# Reading an antibody interface on a Shewanella metal-binding protein

The surface this antibody covers on its target, a metal-binding protein from Shewanella, combines a helical face with neighbouring loops. The binder is an Fv, made of the variable domains of a heavy chain (HC) and a light chain (LC). Every structure and binding outcome here is predicted by computation, and none has been measured at the bench.

Target sequence: MSDSIHGRNVIKLMKAQNTPQPHQQWLALMAQEFGENAEFHTCRASDMNAAQLVDLFISNGRLTETDAGFEINQCGHCAGKEHAEEGHSHD

Starting antibody: VH: QVQLVQSGAEVKKPGASVKVSCKAFGYTFTKNLIHWVRQAPGQGLEWVGWILPKIALTNYAQKFQGRVTMTRDTSISTAYMELSRLRSDDTAVYYCAREATGSEALDIWGQGTMVTVSS VL: DIQMTQSPSSVSASVGDRVTIACRASEMIGSELNWYQQRPGKAPQLLIYAASSLQSGVPSRFSGSGSGTDFTLTINSLQPEDFATYYCQQALSDPMTFGGGTKLEIK

The predicted pose of the binder on its target:
Amino acid sequence: MSDSIHGRNVIKLMKAQNTPQPHQQWLALMAQEFGENAEFHTCRASDMNAAQLVDLFISNGRLTETDAGFEINQCGHCAGKEHAEEGHSHD
Amino acid sequence: QVQLVQSGAEVKKPGASVKVSCKAFGYTFTKNLIHWVRQAPGQGLEWVGWILPKIALTNYAQKFQGRVTMTRDTSISTAYMELSRLRSDDTAVYYCAREATGSEALDIWGQGTMVTVSS
Amino acid sequence: DIQMTQSPSSVSASVGDRVTIACRASEMIGSELNWYQQRPGKAPQLLIYAASSLQSGVPSRFSGSGSGTDFTLTINSLQPEDFATYYCQQALSDPMTFGGGTKLEIK
């Protein structure tokens, strides 16, 4: 059992893809990168599987729905959210 | 048009449980977190926790862990908070509130449910 | 947990006055700071989100400023309906925490 993966690492993965992906494709990419049984955490929640983390990102607007799938939000007002998903230790 | 409507006031004895409901109108209930925040008489606001209705993912404040359960019924767009083993210092108005997408602010609040715990 | 400290705890003011309310976070929260107004007997209402963004429908006499740990809510030209209790709240991490409130009373 690997250590819990901070959501900031998932945001980096999603930004690197730089394209919309269907919900299931994000889960597959996360399984490929972090492992099938990886657990995730953010400043808002812990003990999440990949599907739970993706749904949390959709709820808080980090992922937005398009005709082609879900894409990571790269807008200008996301600096606070990006900082939050990277955790409190911004220093 | 967007609103949260809560169940009515409750009077309980110590040791009992209470279940408060929060029905959503005017938006897609499953897409936003629903928070529960309480306010004891004459006091400030205290966060209890949240639920993401789509998947019933929850996060509770540590002081309520083990006593609070948040659930929902998506078919009627309703969230629930149940608090068990009530004691007198649980006397408060309990609010549900929606977290706005993107801002993480509580933009829509229910009217509040007074829960009185007295012997 | 991030502690939120509001000051003052209460203030008396007259219609037309300018009032400032301070909020300090125990650690850096960037701009993840919200302000709420609560009139007596009512639920809180969102005023300001992201430290300085005015919620839709909120009068422009309300403004928020600050980042990091120190934040201010300013109310210019107080109106009778502004006499209420004001709360700051950090939105960076759970548990969400609120300031202790500032009660604005009519002088």

Numbering runs sequentially along each chain, without an antibody numbering scheme. Binder residues carry HC or LC, and all others belong to the target. The CDRs are the antibody's binding loops. Each mutant is compared with the parent, the best design so far, and replaces it only by ranking higher.

## The light-chain loops

Problem: How does LC Asp94 to Ser, in CDR-L3, compare with the starting antibody?

Solution: It ranks higher and becomes the parent. Serine gives up a salt bridge to target Arg44 but still lies against it and keeps the backbone hydrogen bond to Cys43. It adds a hydrogen bond to the Arg44 backbone, while HC Glu104 gains packing against that arginine. A small, neutral side chain may let this target loop settle more comfortably.

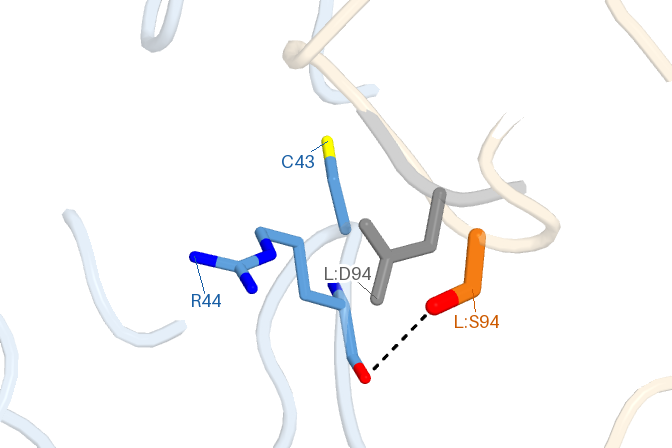
LC Asp94 to Ser beside Cys43 and Arg44, with the old side chain gray, the new one orange and target residues blue. Dashes in these pictures mark polar contacts in a single prediction; some don't hold up in repeat predictions, and the text doesn't count them.

Problem: What follows from LC Met28 to Gln together with LC Gly30 to Ile, both in CDR-L1?

Solution: The ranking is about level, so the parent stays. Glutamine loses methionine's faint contact with target His88, and isoleucine only grazes Ala84, as glycine does. LC Ser94 also loses its hydrogen bond to the Arg44 backbone. Both substituted positions appear peripheral.

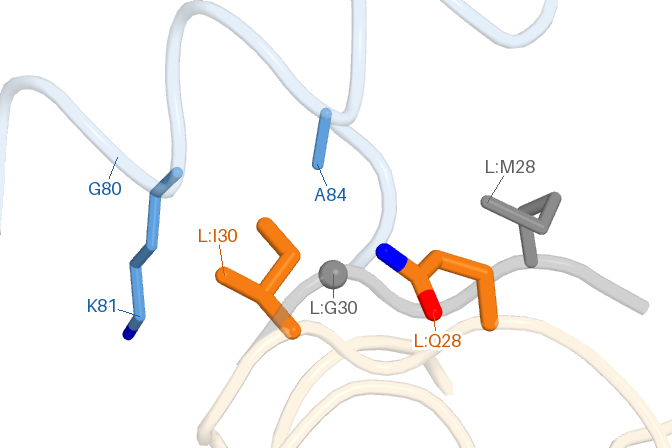
LC Met28 to Gln and LC Gly30 to Ile, with target Gly80, Lys81 and Ala84.

## Where the heavy chain meets the helix and Arg44

Problem: Where does HC Leu57 to Trp in CDR-H2, paired with LC Leu92 to Ile in CDR-L3, rank?

Solution: Far lower. In the parent, HC Leu57 rests against target Met48 and Gln52, and LC Leu92 against Glu85 and His88. The mutant cannot be placed reliably on the target. Tryptophan's bulk may be responsible, but the substitutions are not tested separately.

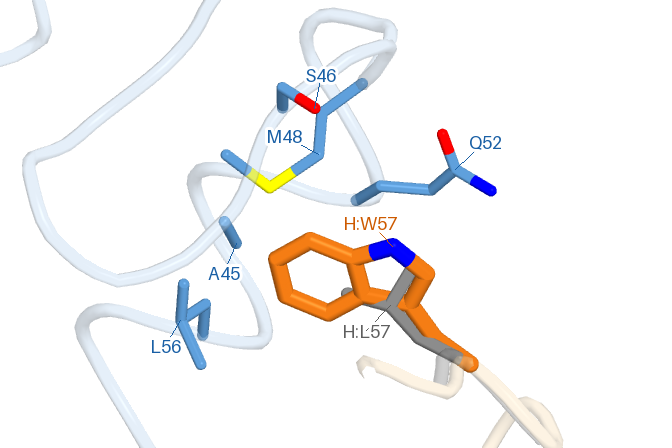
HC Leu57 to Trp, overlaid on the parent's pose, near target Met48, Gln52 and Leu56.

Problem: What happens with HC Lys54 to His in CDR-H2 and HC Glu104 to Asp in CDR-H3?

Solution: The pair ranks much lower, and its binding geometry is uncertain. The parent's lysine forms a salt bridge with target Asp55, while its glutamate pairs with Arg44 but lies near the like-charged Glu85. Histidine is mostly neutral and aspartate has less reach, so either pairing could suffer.

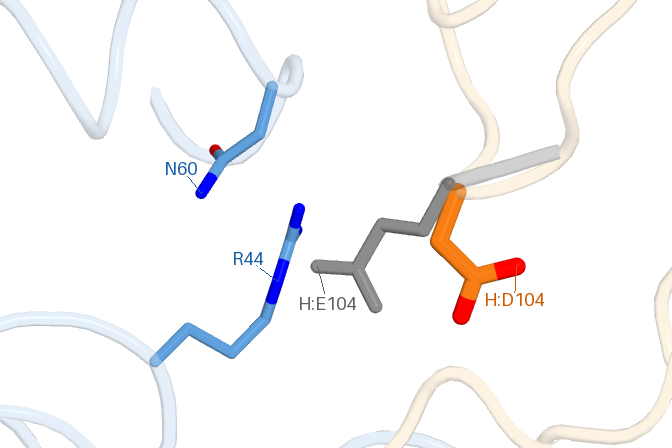
HC Glu104 to Asp, overlaid on the parent's pose, with target Arg44 and Asn60.

Problem: How does HC His35 to Phe, in CDR-H1, fare?

Solution: It falls far below the parent, with no dependable model of the complex. Histidine only brushes target Arg44, so direct contact explains little. The larger, nonpolar ring might disturb the support beneath the binding loops.

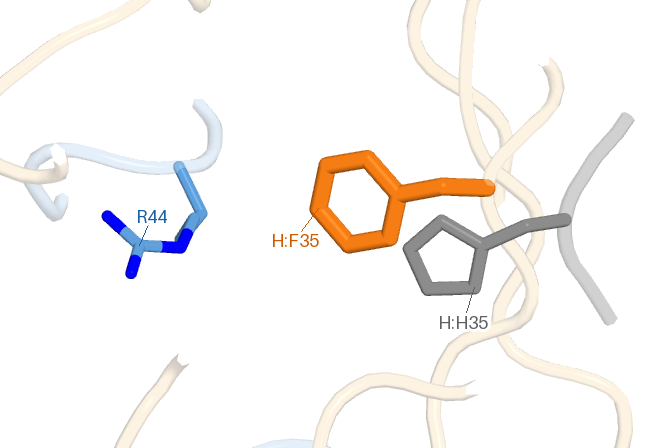
HC His35 to Phe beside target Arg44.

Problem: What does HC Glu104 to Leu do in CDR-H3?

Solution: This mutant ranks far higher and is the new parent. Leucine packs against target Asn60, giving up glutamate's packing and salt bridge with Arg44, and LC Serine94 loses its hydrogen bond to the Arg44 backbone. Removing a negative charge near Glu85, along with the new packing, plausibly outweighs those losses. A salt bridge has to be judged together with the charges around it.

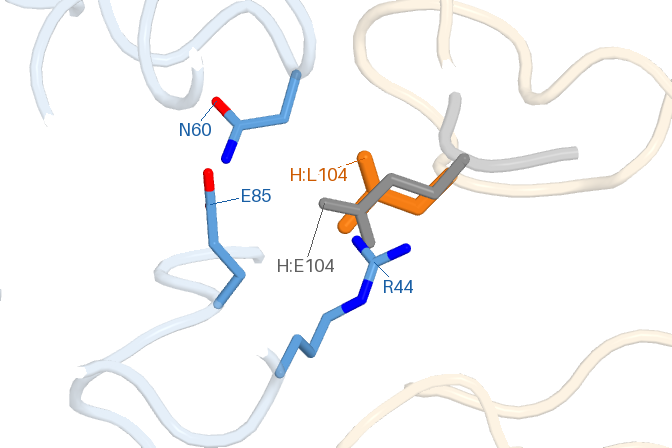
HC Glu104 to Leu among target Arg44, Asn60 and Glu85.

Problem: Where does HC Leu52 to Val, in CDR-H2, leave the design?

Solution: Much lower, without a trustworthy bound arrangement. Leucine lies across Asp55 and Ser59 on the target helix. Valine is also hydrophobic, but it is shorter and branches nearer the backbone, so it probably cannot fill the same space.

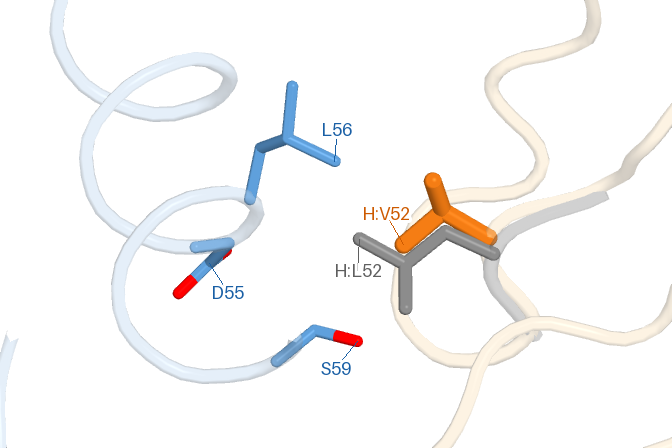
HC Leu52 to Val, overlaid on the parent's pose, with target Asp55, Leu56 and Ser59.

## Around target Cys43 and Arg44

Problem: What is the effect of LC Ser93 to Pro in CDR-L3?

Solution: The mutant ranks far lower. Serine sits against target Cys43, whereas proline meets His88 as the antibody shifts. LC Leu92 gains packing with Arg44, but HC Lys31 and HC Thr101 lose their hydrogen bonds to Ser59, and HC Gly102 loses its bond to Asn60. Proline's constrained backbone may thus be felt across the interface.

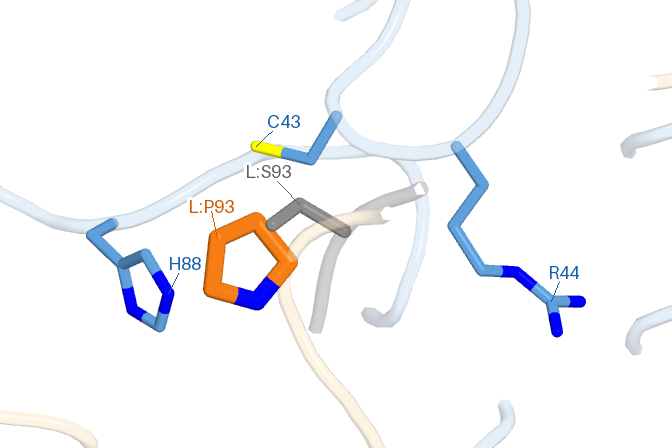
LC Ser93 to Pro with target Cys43, Arg44 and His88.

Problem: And LC Ser93 to Leu, at the same position?

Solution: It too ranks far lower. Leucine contacts target Cys43 just as serine does, so the contacts do not explain the drop. The loop may prefer a small, polar residue here.

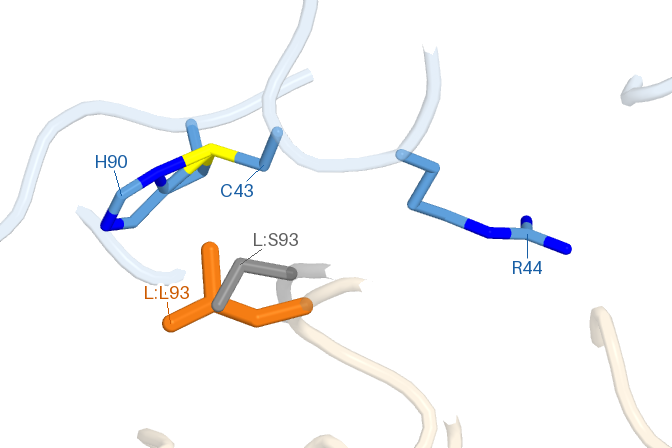
LC Ser93 to Leu with target Cys43, Arg44 and His90.

Problem: How does the design respond to HC Glu99 to Tyr in CDR-H3?

Solution: Its rank drops steeply, and no reliable complex emerges. Glutamate forms a salt bridge with target Arg44, which bulky, neutral tyrosine cannot reproduce. With the acids at LC position 94 and HC position 104 already gone, this pairing may matter especially.

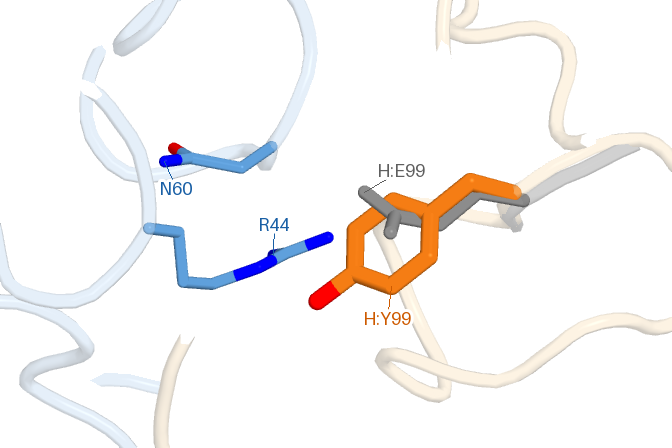
HC Glu99 to Tyr, overlaid on the parent's pose, near target Arg44 and Asn60.

## CDR-H2 and CDR-L3

Problem: What comes of combining HC Leu52 to Gln with LC Leu92 to Trp?

Solution: The combination ranks much lower and has no convincing placement. In the parent, HC Leu52 covers target Asp55 and Ser59, while LC Leu92 now only skims Cys43 and Arg44. Poorer packing on the helix would fit the valine result, though the large tryptophan could also contribute.

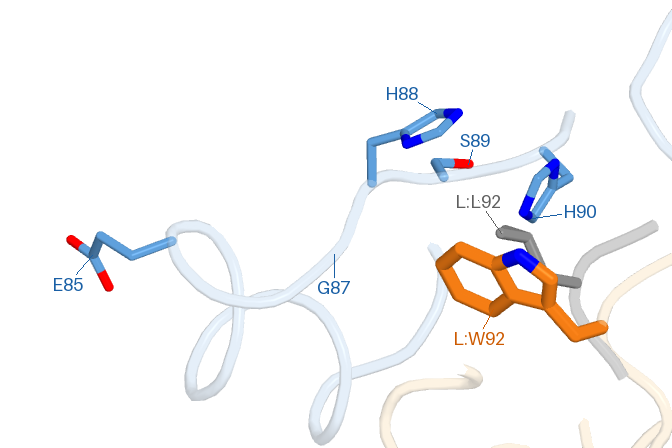
LC Leu92 to Trp near target Glu85, His88 and His90.

Problem: How does HC Lys54 to Tyr rank?

Solution: Far below the parent, with its docking unresolved. Lysine both leans on target Asp55 and complements its charge. Tyrosine, like the earlier histidine, lacks a dependable positive charge, which suggests that this salt bridge is valuable.

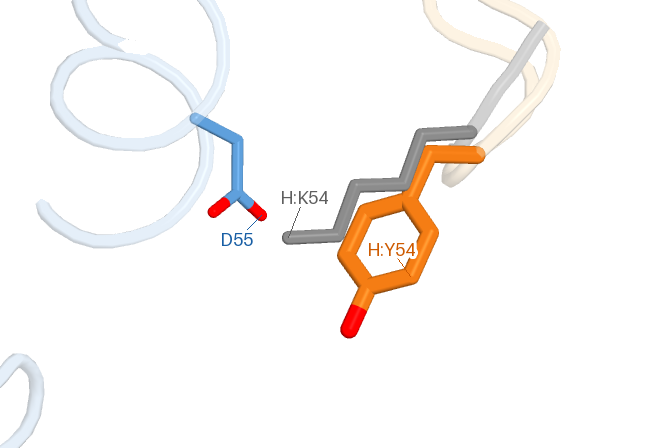
HC Lys54 to Tyr beside target Asp55.

Problem: What about HC Trp50 to Arg, also in CDR-H2?

Solution: It ranks much lower, and its position on the target is uncertain. Tryptophan presents a broad ring to target Ala45. Arginine replaces that surface with a flexible, positive side chain, probably a poor neighbour for Arg44.

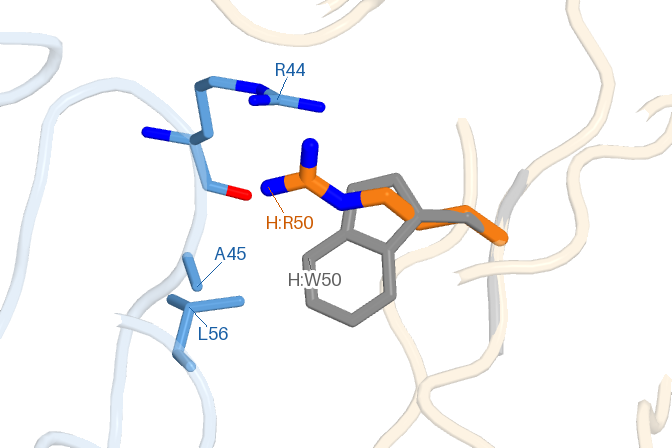
HC Trp50 to Arg, overlaid on the parent's pose, with target Arg44, Ala45 and Leu56.

Problem: Where do LC Leu92 to Asn and LC Ser93 to Trp take the design?

Solution: Far lower, with no credible bound model. The parent's leucine lightly touches target Cys43 and Arg44, and its serine rests on Cys43. Crowding at LC position 93 would agree with the earlier mutants there, but asparagine's share is unknown.

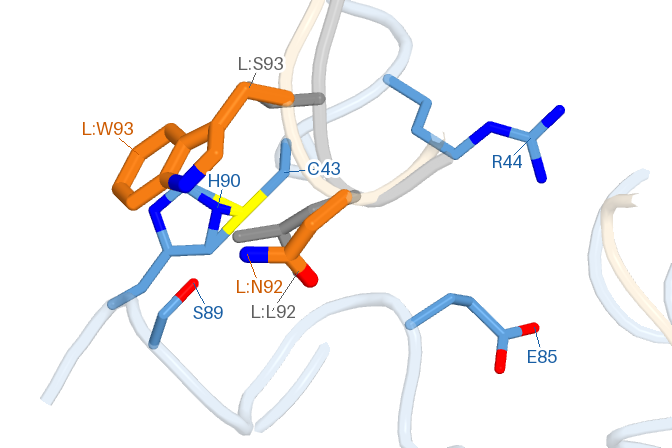
LC Leu92 to Asn and LC Ser93 to Trp, overlaid on the parent's pose, near target Cys43, Arg44 and His90.

## The first and third loops of each chain

Problem: How do LC Glu32 to Tyr in CDR-L1 and LC Ala91 to Asn in CDR-L3 fare together?

Solution: They rank higher, and both carry forward. Glutamate only grazes target His83, whereas tyrosine packs against His90 and hydrogen bonds to it, a pairing that suits an aromatic ring with a hydroxyl. Asparagine, like alanine, hardly reaches Arg44. The contacts point toward tyrosine, but neither substitution can be credited alone.

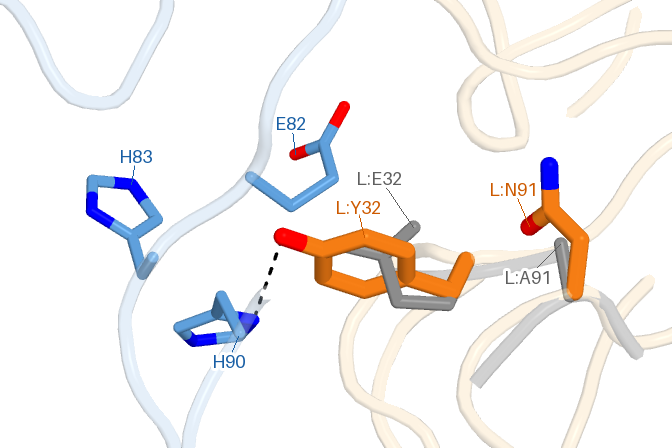
LC Glu32 to Tyr and LC Ala91 to Asn, with target Glu82, His83 and His90.

Problem: What results from HC Leu33 to Glu in CDR-H1?

Solution: A far lower rank, and no reliable placement. Leucine makes only glancing contact with target Arg44, Leu56 and Ser59, but that puts it between the loop and the helix. Burying a charge there may be costly, even near an arginine.

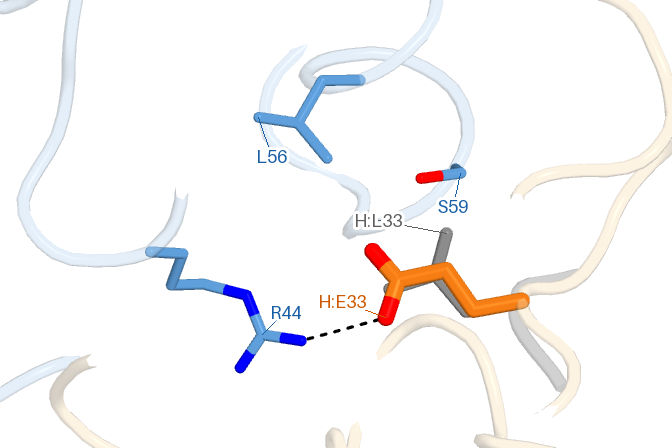
HC Leu33 to Glu among target Arg44, Leu56 and Ser59.

Problem: How does HC Thr101 to Leu in CDR-H3 perform alongside LC Leu92 to Ile?

Solution: The mutant ranks much lower, and the antibody shifts. HC Leu101 packs against target Ser59 in place of threonine's hydrogen bond to its backbone. LC Ile92 keeps faint contacts with Cys43 and Arg44 and trades those with Glu85 and His90 for Gly80. HC Lys31 also loses its bond to Ser59, and LC Met96 its packing with Arg44. The missing hydroxyl is a plausible cause, although LC Ile92 also appears in an earlier low-ranking pair.

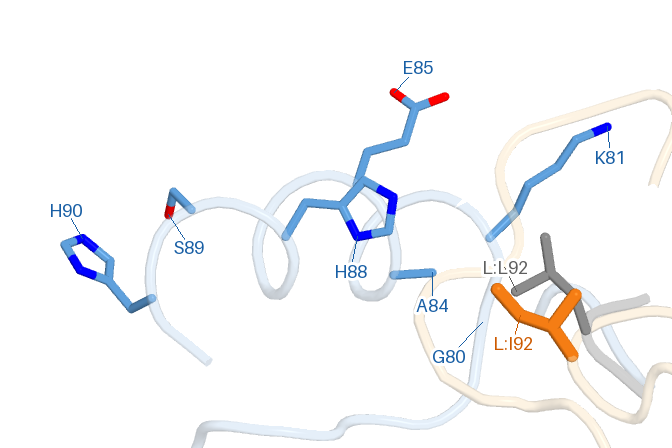
LC Leu92 to Ile near target Gly80, Glu85 and His90.

Problem: What is the outcome of HC His35 to Gln in CDR-H1 with HC Gly102 to Glu in CDR-H3?

Solution: It ranks lower. Glutamine brushes target Arg44 as histidine does. Glutamate exchanges glycine's backbone hydrogen bond with Asn60 for light touches on Asn60, Gly61, Asn73, His77 and Ala79. HC Thr101 gains packing with Asn60 and LC Ser94 regains its bond to the Arg44 backbone, but HC Lys31 and HC Thr101 lose their bonds to Ser59. Glycine may allow a closer fit, though its role is not isolated.

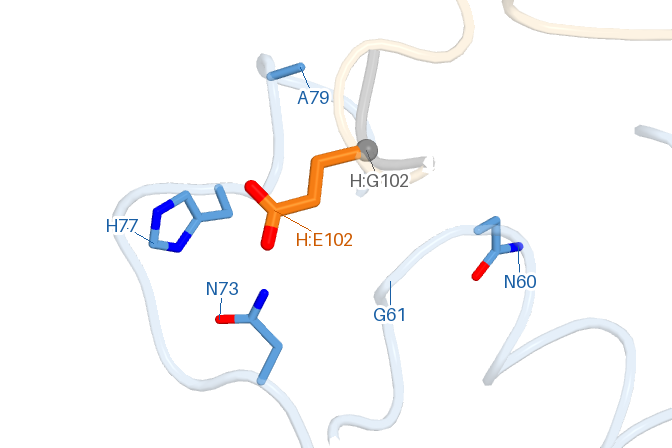
HC Gly102 to Glu with target Asn60, Gly61, Asn73, His77 and Ala79.

## The whole interface

The best design combines LC Asp94 to Ser, HC Glu104 to Leu, LC Glu32 to Tyr and LC Ala91 to Asn. It ranks far higher than the start, and its interface is predicted with confidence.

Final antibody: VH: QVQLVQSGAEVKKPGASVKVSCKAFGYTFTKNLIHWVRQAPGQGLEWVGWILPKIALTNYAQKFQGRVTMTRDTSISTAYMELSRLRSDDTAVYYCAREATGSLALDIWGQGTMVTVSS VL: DIQMTQSPSSVSASVGDRVTIACRASEMIGSYLNWYQQRPGKAPQLLIYAASSLQSGVPSRFSGSGSGTDFTLTINSLQPEDFATYYCQQNLSSPMTFGGGTKLEIK

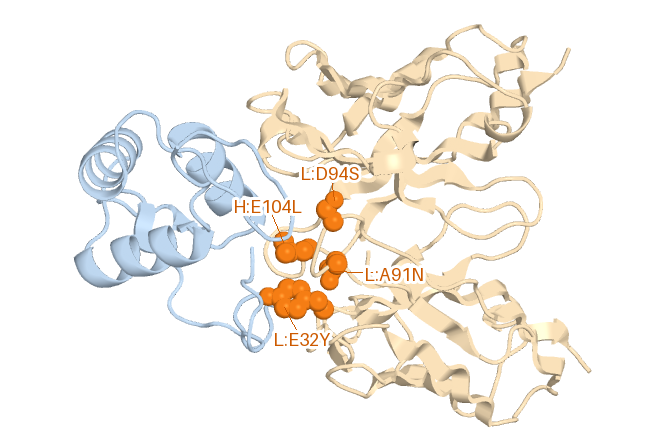
The final complex, with the target pale blue, the binder pale orange and side chains that differ from the start as orange spheres.

Along the target helix, the predictions favor hydrophobic packing from HC Trp50, HC Leu52, HC Leu57 and the unvaried HC Ile55, with positive HC Lys54 facing Asp55. Around Ser59 and Asn60, they favor nonpolar HC Leu104 and hydrogen bonds from HC Thr101 and the backbones of HC Lys31 and HC Gly102.

At Cys43 and Arg44, the favored arrangement is acidic HC Glu99, small polar LC Ser93 and LC Ser94, and packing from LC Met96. Aromatic LC Tyr32, tested only with LC Asn91, engages His90.

The predictions argue against acids at HC positions 33 and 104 or LC position 94, bulk or proline at LC position 93, phenylalanine at HC position 35, and shortening HC Leu52. Above all, they favor a binder that keeps its close fit to the helix while holding the Arg44 loop.